Refining a helical minibinder against a DUF3024 protein

A surface that mixes arginines with tryptophans poses two chemical problems at once. Its charged groups need partners to replace the water they lose on binding, while its flat rings need close, largely nonpolar cover. The site considered here, on a DUF3024 domain-containing protein from Amycolatopsis, spreads both across strands and loops. All structures are modeled, and every effect on binding is a prediction, not a measurement.

The target sequence is: MSPIPELQQRQIDRWCERRVPAGQRGEYSVMSRWRGRIVTLVERRAAWASGGAAERPFAQLRYGLDEMWSLYYLADAGRWRPYPRSVPEISPVPLLDDLDRGAETGYFFQWLSPC

The starting binder, 85 residues long, is: MISEEEWELILKVMKMVKKIIENVKEARKKGEDPFEIEDMISAIKWYFSSLLDFFVLYLKKGSLNEEQAKTFEEYLELFKKFLSQ

In silico complex, binder last:
Amino acid sequence: MSPIPELQQRQIDRWCERRVPAGQRGEYSVMSRWRGRIVTLVERRAAWASGGAAERPFAQLRYGLDEMWSLYYLADAGRWRPYPRSVPEISPVPLLDDLDRGAETGYFFQWLSPC
Amino acid sequence: MISEEEWELILKVMKMVKKIIENVKEARKKGEDPFEIEDMISAIKWYFSSLLDFFVLYLKKGSLNEEQAKTFEEYLELFKKFLSQ
């Protein structure tokens, strides 16, 4: 039994599903990985030669005992840190909106693409 | 030839990945949360895969001078050795 409200879990999962460009589902996806009160958002790219996958955790939402959500980013040293442009929220939706607005900031999405 | 700005960015990313590797080693010694260590390792794998693709592409195009190619290869070998442990 998850301590997280079911509606809010669905909101996060649906956000992940909607991040996949229509023509790229076989090559790119965004997934959620739940552990207790923490969900880690992971981008996954299909491996071109080996049939495996490369995965990068890029964001994390944490549901506190105060029933507030907080948004974290994976910093340069590989450590999770609070996203400085966000505040704790009673719903994950404003933080997911922060992620959408944060795409150009370099906090969540990497620049590297050989294609 | 690769631009100075693009090379500096690639070098910065490689140095960042090396730092993440150091932090994984330190976190393992401290007995930090295995799930957080796994997140760091996943990031290393992602950057290694991307950097390797860039390296192969740039070598085929002749976009790297000898010094840049050597530096790039040395970092990639470091990452490969870490990931093979």

The binder's first helix lies against target residues 76 to 78 and Trp111. A loop then offers acidic side chains to target Arg35 and Arg79, and the second helix runs across the strands, with binder Trp46 near its middle. Each round edits the running best and is compared with it. Edited residues always belong to the binder.

It seems that Asp53→Glu, when placed in the starting design, is strongly favorable to predicted binding. Asp53, on the second helix, only grazes target Arg45, Trp48 and Pro114. Glutamate forms a salt bridge with Arg45, hydrogen bonds to Trp48 and to the backbone of Trp48 and Ala49, and rests against both loop residues. One extra methylene apparently brings the same charge within reach of its partners. This variant becomes the running best.

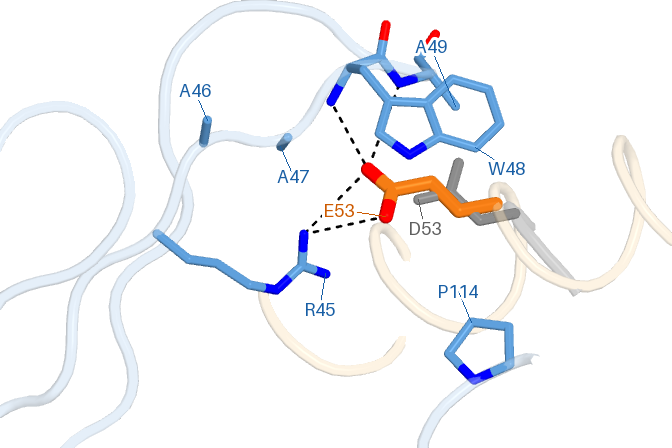
Asp53→Glu near target Arg45, Trp48 and Ala49, with the old side chain gray, the new one orange and target residues blue. Here and below, any dashes link polar atoms that lie close in one sampled model; the text follows the consensus of the predictions, so the two can differ.

In our computational screen, Glu36→Gln is predicted to leave binding about unchanged. Glu36, early in the second helix, is only marginally in contact with target Arg62 in this model. The amide, which can donate hydrogen bonds, finds the backbone of target Gly78 instead. This looks like an even trade, and the edit is not kept.

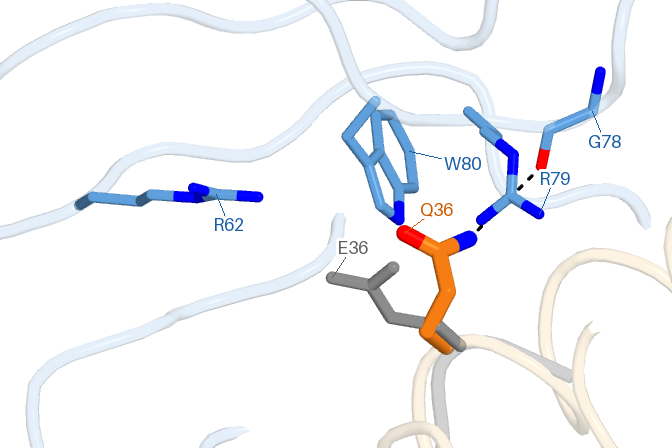
Glu36→Gln with target Arg62, Gly78, Arg79 and Trp80.

Against the target, the Glu32→Ala variant is predicted to perform far worse than the running best. Glu32 reaches from the binder's loop to form a salt bridge with target Arg79. Alanine has neither the length nor the charge, and the model can no longer place the binder reliably, suggesting that this ion pair helps anchor it. Glu32 stays.

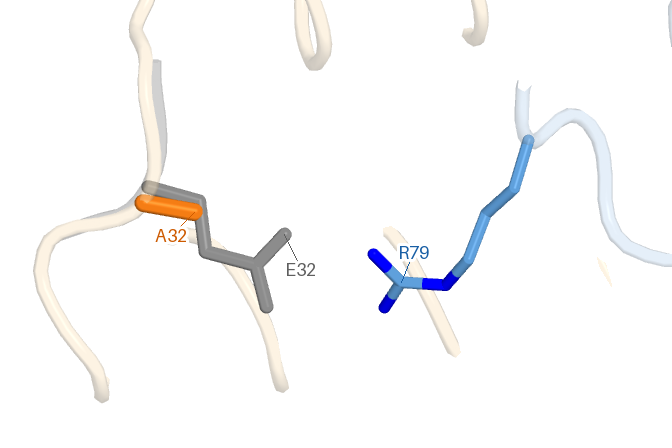
Glu32→Ala beside target Arg79.

The next round combines Asp33→Glu, Phe35→Gln and Met40→Trp, which together seem highly unfavorable to predicted binding. Beforehand, Asp33 in the loop brushes target Arg35, Phe35 lies against that arginine, and Met40 covers target Gly78. The variant has no dependable bound arrangement. Losing a ring or crowding the glycine could each matter, but the effects cannot be separated, and all three edits are dropped.

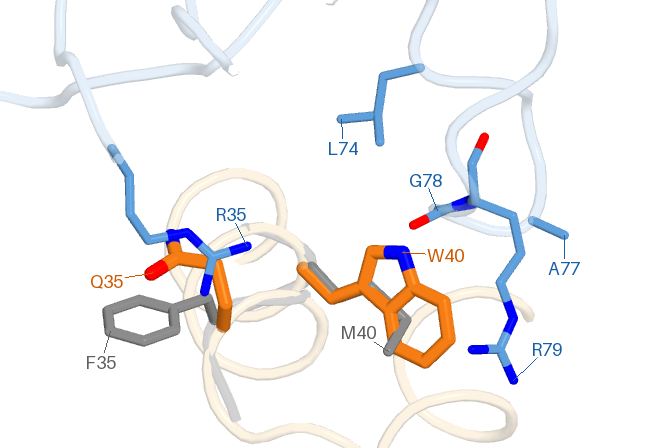
Met40→Trp and Phe35→Gln near target Arg35 and Gly78, with the variant laid onto the earlier design's pose.

In the screen, Asp39→Ser is predicted to weaken binding greatly. From the second helix, Asp39 touches target Pro57 and Trp80 and hydrogen bonds to the tryptophan. Serine still touches Trp80 but loses both the bond and the proline contact. A short, neutral hydroxyl is probably a poor substitute for a carboxylate here, so Asp39 is retained.

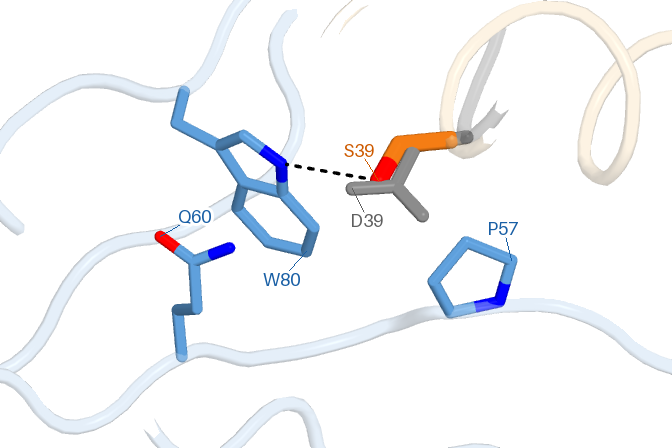
Asp39→Ser with target Pro57, Gln60 and Trp80.

The Met16→Phe variant is expected to perform far worse against the target than the running best. Met16, on the first helix, leans on target Asp76. Phenylalanine keeps that contact and adds target Trp111, while binder Ser50 loses touch with Trp111. The contacts do not explain so large a drop, a reminder that touching more of the target need not help. The edit is discarded.

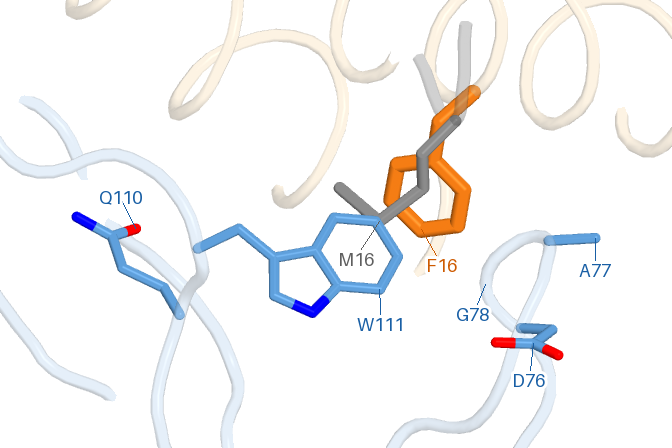
Met16→Phe near target Asp76 and Trp111.

It seems that Glu36→Met, placed in the running best, is very unfavorable to predicted binding. Glutamate's light contact with target Arg62 gives way to a complex that cannot be modeled with confidence. Since glutamine is tolerated, the likely requirement is a polar, hydrogen-bonding tip rather than a negative charge. Methionine is not adopted.

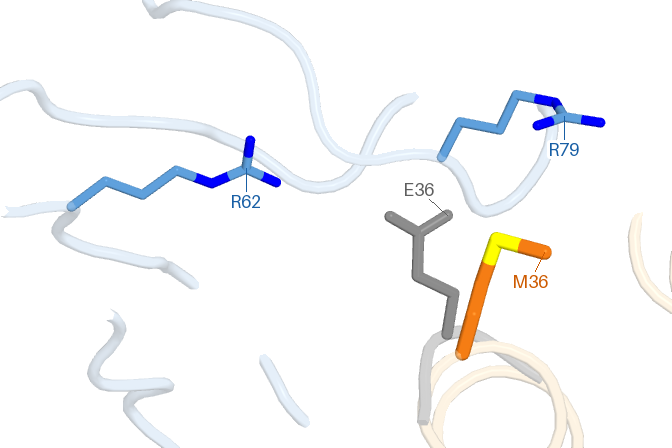
Glu36→Met with target Arg62 and Arg79.

Our screen predicts that Ser50→Gly leaves binding essentially unchanged. Binder Ser50, in the second helix, hydrogen bonds to target Arg45 and touches Trp111, whereas glycine only skims them. The bond may be dispensable because binder Glu53 also engages that arginine. With nothing gained, the serine remains.

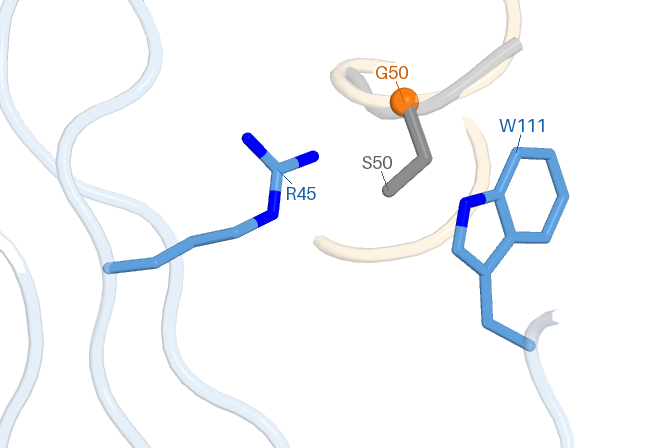
Binder Ser50→Gly with target Arg45 and Trp111.

Against the target, the Ser49→Ala variant is predicted to perform better than the running best. Binder Ser49 hydrogen bonds to the target's Ser50. Alanine merely grazes that residue and target Arg45, Ala47 and Ala54, and binder Glu53 loses its bond to the backbone of target Ala49. The contacts alone do not account for the gain, but alanine favors a helix and is cheaper to remove from water than serine. The edit is carried forward alongside Glu53.

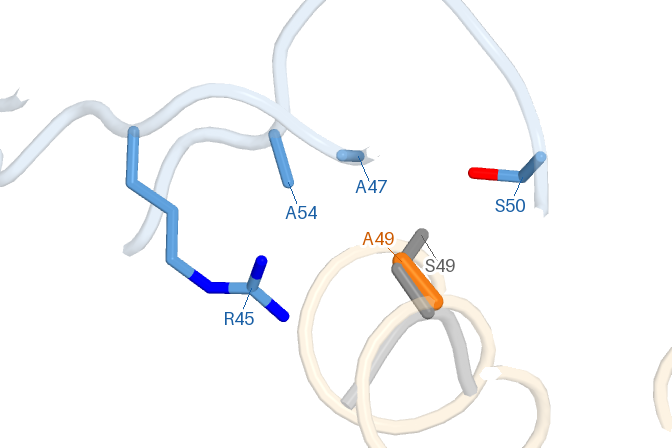
Binder Ser49→Ala among target Arg45, Ala47, Ser50 and Ala54.

Glu36→Tyr, Trp46→Tyr and Phe54→Thr, placed together in the running best, appear strongly unfavorable to predicted binding. The binder settles differently. Position 36 trades a salt bridge with target Arg62, present in the current model, for contacts with Tyr107 and the Thr105 backbone. Trp46 spans target residues 43 to 45 and 54 to 56, but tyrosine keeps only Arg56. Position 54 leaves target Leu112, Ser113 and Pro114 for Trp48. Shrinking two large aromatic side chains plausibly loosens the original fit, though no single edit can be blamed. None is kept.

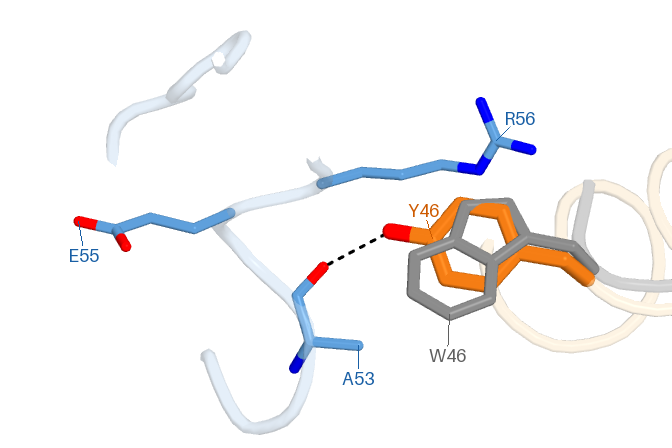
Trp46→Tyr near target Ala53, Glu55 and Arg56, with the old binder laid onto the new pose.

In the screen, the combination of Leu9→Ala, Phe35→Glu and Leu57→Phe is predicted to weaken binding severely. In the running best, Leu9 on the first helix meets target Trp111 and Leu112, Phe35 covers Arg35, and Leu57 on the second helix touches Trp48 and Pro114. No trustworthy placement emerges for the variant. Offering the arginine an acid does not rescue this set, whose individual effects remain unknown, and it is set aside.

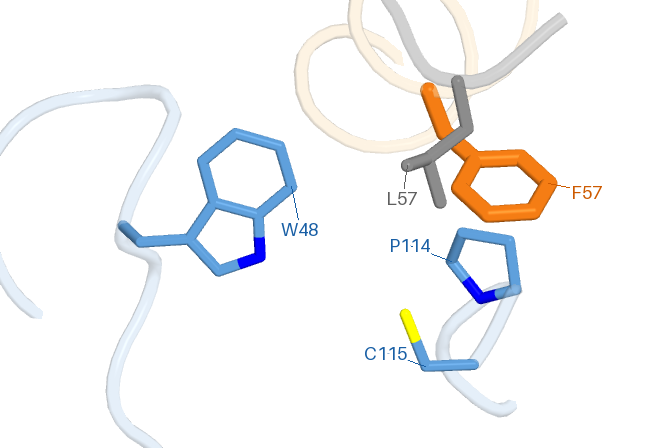
Leu57→Phe with target Trp48, Pro114 and Cys115.

The Leu52→Trp variant is predicted to perform worse against the target than the running best. Leu52, on the second helix, fits against target Ala49 and Ser50. Tryptophan makes only glancing contact with Ala49, although binder Glu53 regains its backbone bond there. A broad, rigid ring may follow this small loop less closely than leucine, which stays.

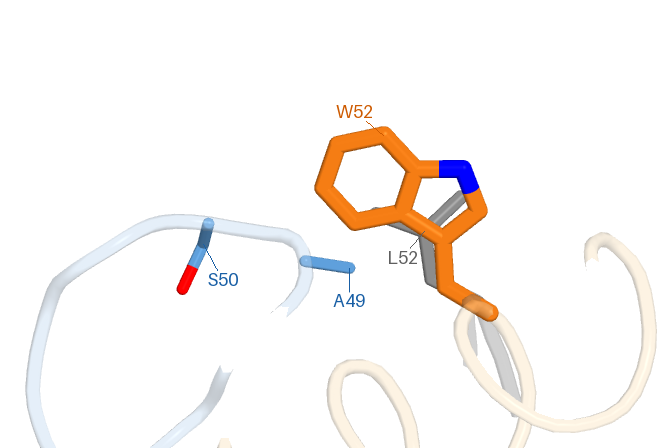
Leu52→Trp beside target Ala49 and Ser50.

It seems that Leu9→Glu, when placed in the running best, is inconsequential for predicted binding. Leucine's contacts with target Trp111 and Leu112 dwindle to a faint touch on Leu112. This position probably lies at the rim, where a charge can face water. The running best is unchanged.

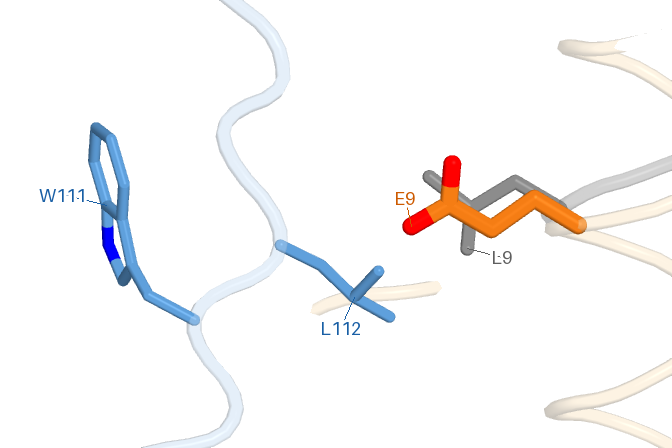
Leu9→Glu near target Trp111 and Leu112.

In our computational screen, Phe35→Met is predicted to weaken binding sharply. Both side chains lie against target Arg35, so the contacts do not reveal the cause. An aromatic face can form a cation–π interaction with arginine, which methionine cannot. That reading also fits the earlier glutamine and glutamate variants, though they carried other edits. Phe35 is retained.

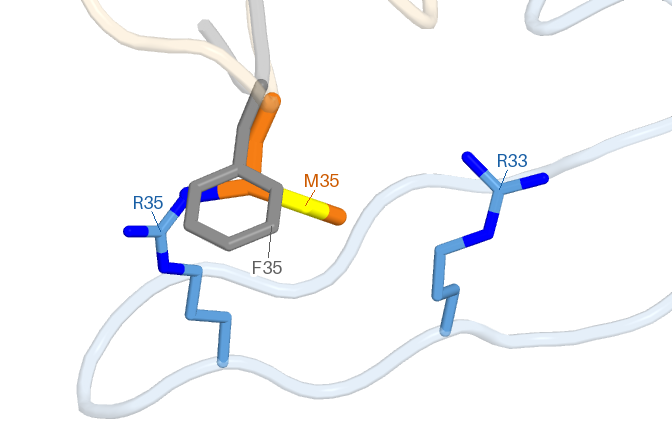
Phe35→Met with target Arg33 and Arg35.

Against the target, the Lys45→Gly variant is expected to perform far worse than the running best. Binder Lys45 has no persistent target contact, yet without it the bound position becomes uncertain. Glycine may destabilize the second helix just beside Trp46. Glycine is tolerated at position 50, however, so any such penalty would depend on location. The lysine stays.

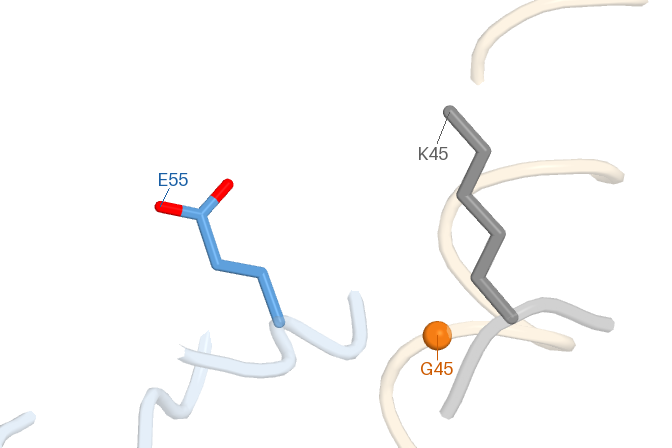
Lys45→Gly near target Glu55, with the variant laid onto the earlier design's pose.

Leu52→Tyr, placed in the running best, seems unfavorable to predicted binding. Tyrosine keeps leucine's contact with target Ala49 but loses target Ser50, while binder Glu53 again recovers its backbone bond. Both aromatic replacements thus give up the serine contact, suggesting that leucine's compact, branched shape suits the loop better. The edit is not kept.

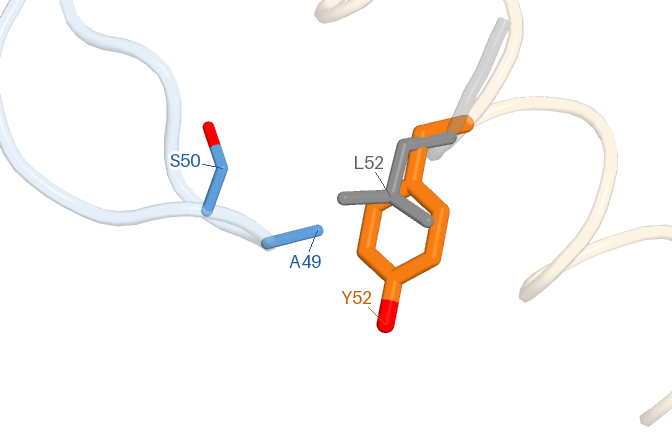
Leu52→Tyr beside target Ala49 and Ser50.

In the screen, Leu9→Glu, Glu36→Gln and Ala43→Leu together are predicted to strengthen binding. Position 9 lets go of target Trp111 and Leu112. Gln36 exchanges the Arg62 salt bridge for hydrogen bonds to the backbone of target Gly78 and Trp80. On the second helix, Ala43 scarcely reaches target Pro57 and Leu74, whereas leucine nestles against Arg56 and Leu74. A few contacts elsewhere lapse, including the side-chain bond from binder Glu53 to target Trp48. The first two edits were neutral alone, so filling space at position 43 is a plausible source of the gain, but it is never tested separately. All three are carried forward.

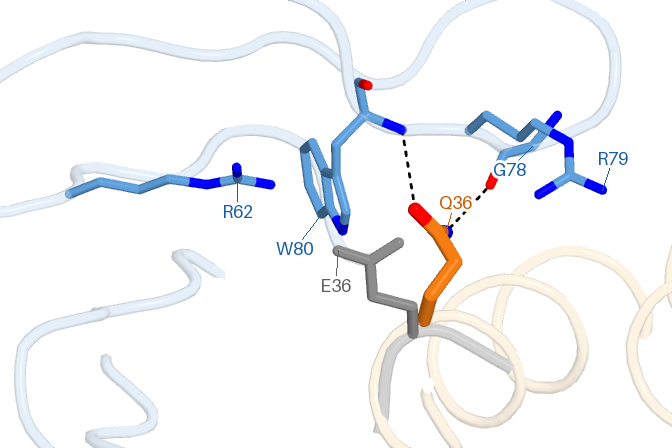
Glu36→Gln shown against target Arg62, Gly78, Arg79 and Trp80.

The best design overall carries Leu9→Glu, Glu36→Gln, Ala43→Leu, Ser49→Ala and Asp53→Glu. Its interface is modeled with confidence, and it is predicted to bind far better than the starting design.

Its sequence is: MISEEEWEEILKVMKMVKKIIENVKEARKKGEDPFQIEDMISLIKWYFASLLEFFVLYLKKGSLNEEQAKTFEEYLELFKKFLSQ

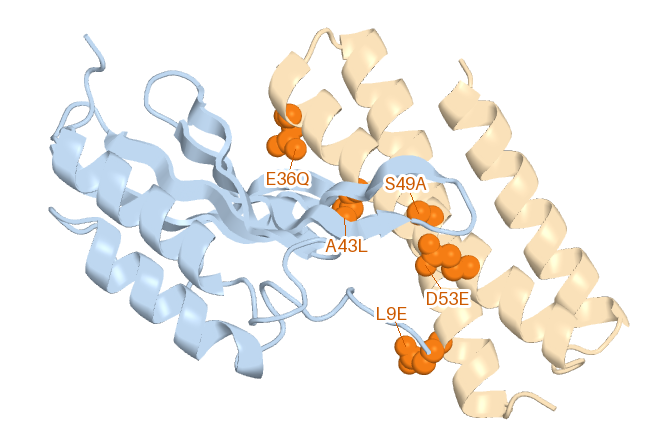
The final complex, with the target pale blue, the binder pale orange and side chains that differ from the start as orange spheres.

For this target, the predictions favor a binder whose second helix and preceding loop give exposed arginines well-placed partners. That means glutamate at position 53 for target Arg45, glutamate at 32 for Arg79 and an aromatic ring at 35 for Arg35. Binder Asp39 should keep its hydrogen bond to target Trp80, and position 36 prefers a polar tip, charged or neutral. Between these points the models favor close nonpolar fit, with alanine at 49, leucine at 52 and, on less direct evidence, leucine at 43 and the large rings of Trp46 and Phe54.

Binder positions 9 and 50 appear more forgiving. The predictions argue against shortening the acids at 32, 39 and 53, placing methionine at 35 or 36, introducing aromatic bulk at 16 or 52, and putting glycine at 45, even though the lysine there makes no lasting contact with the target.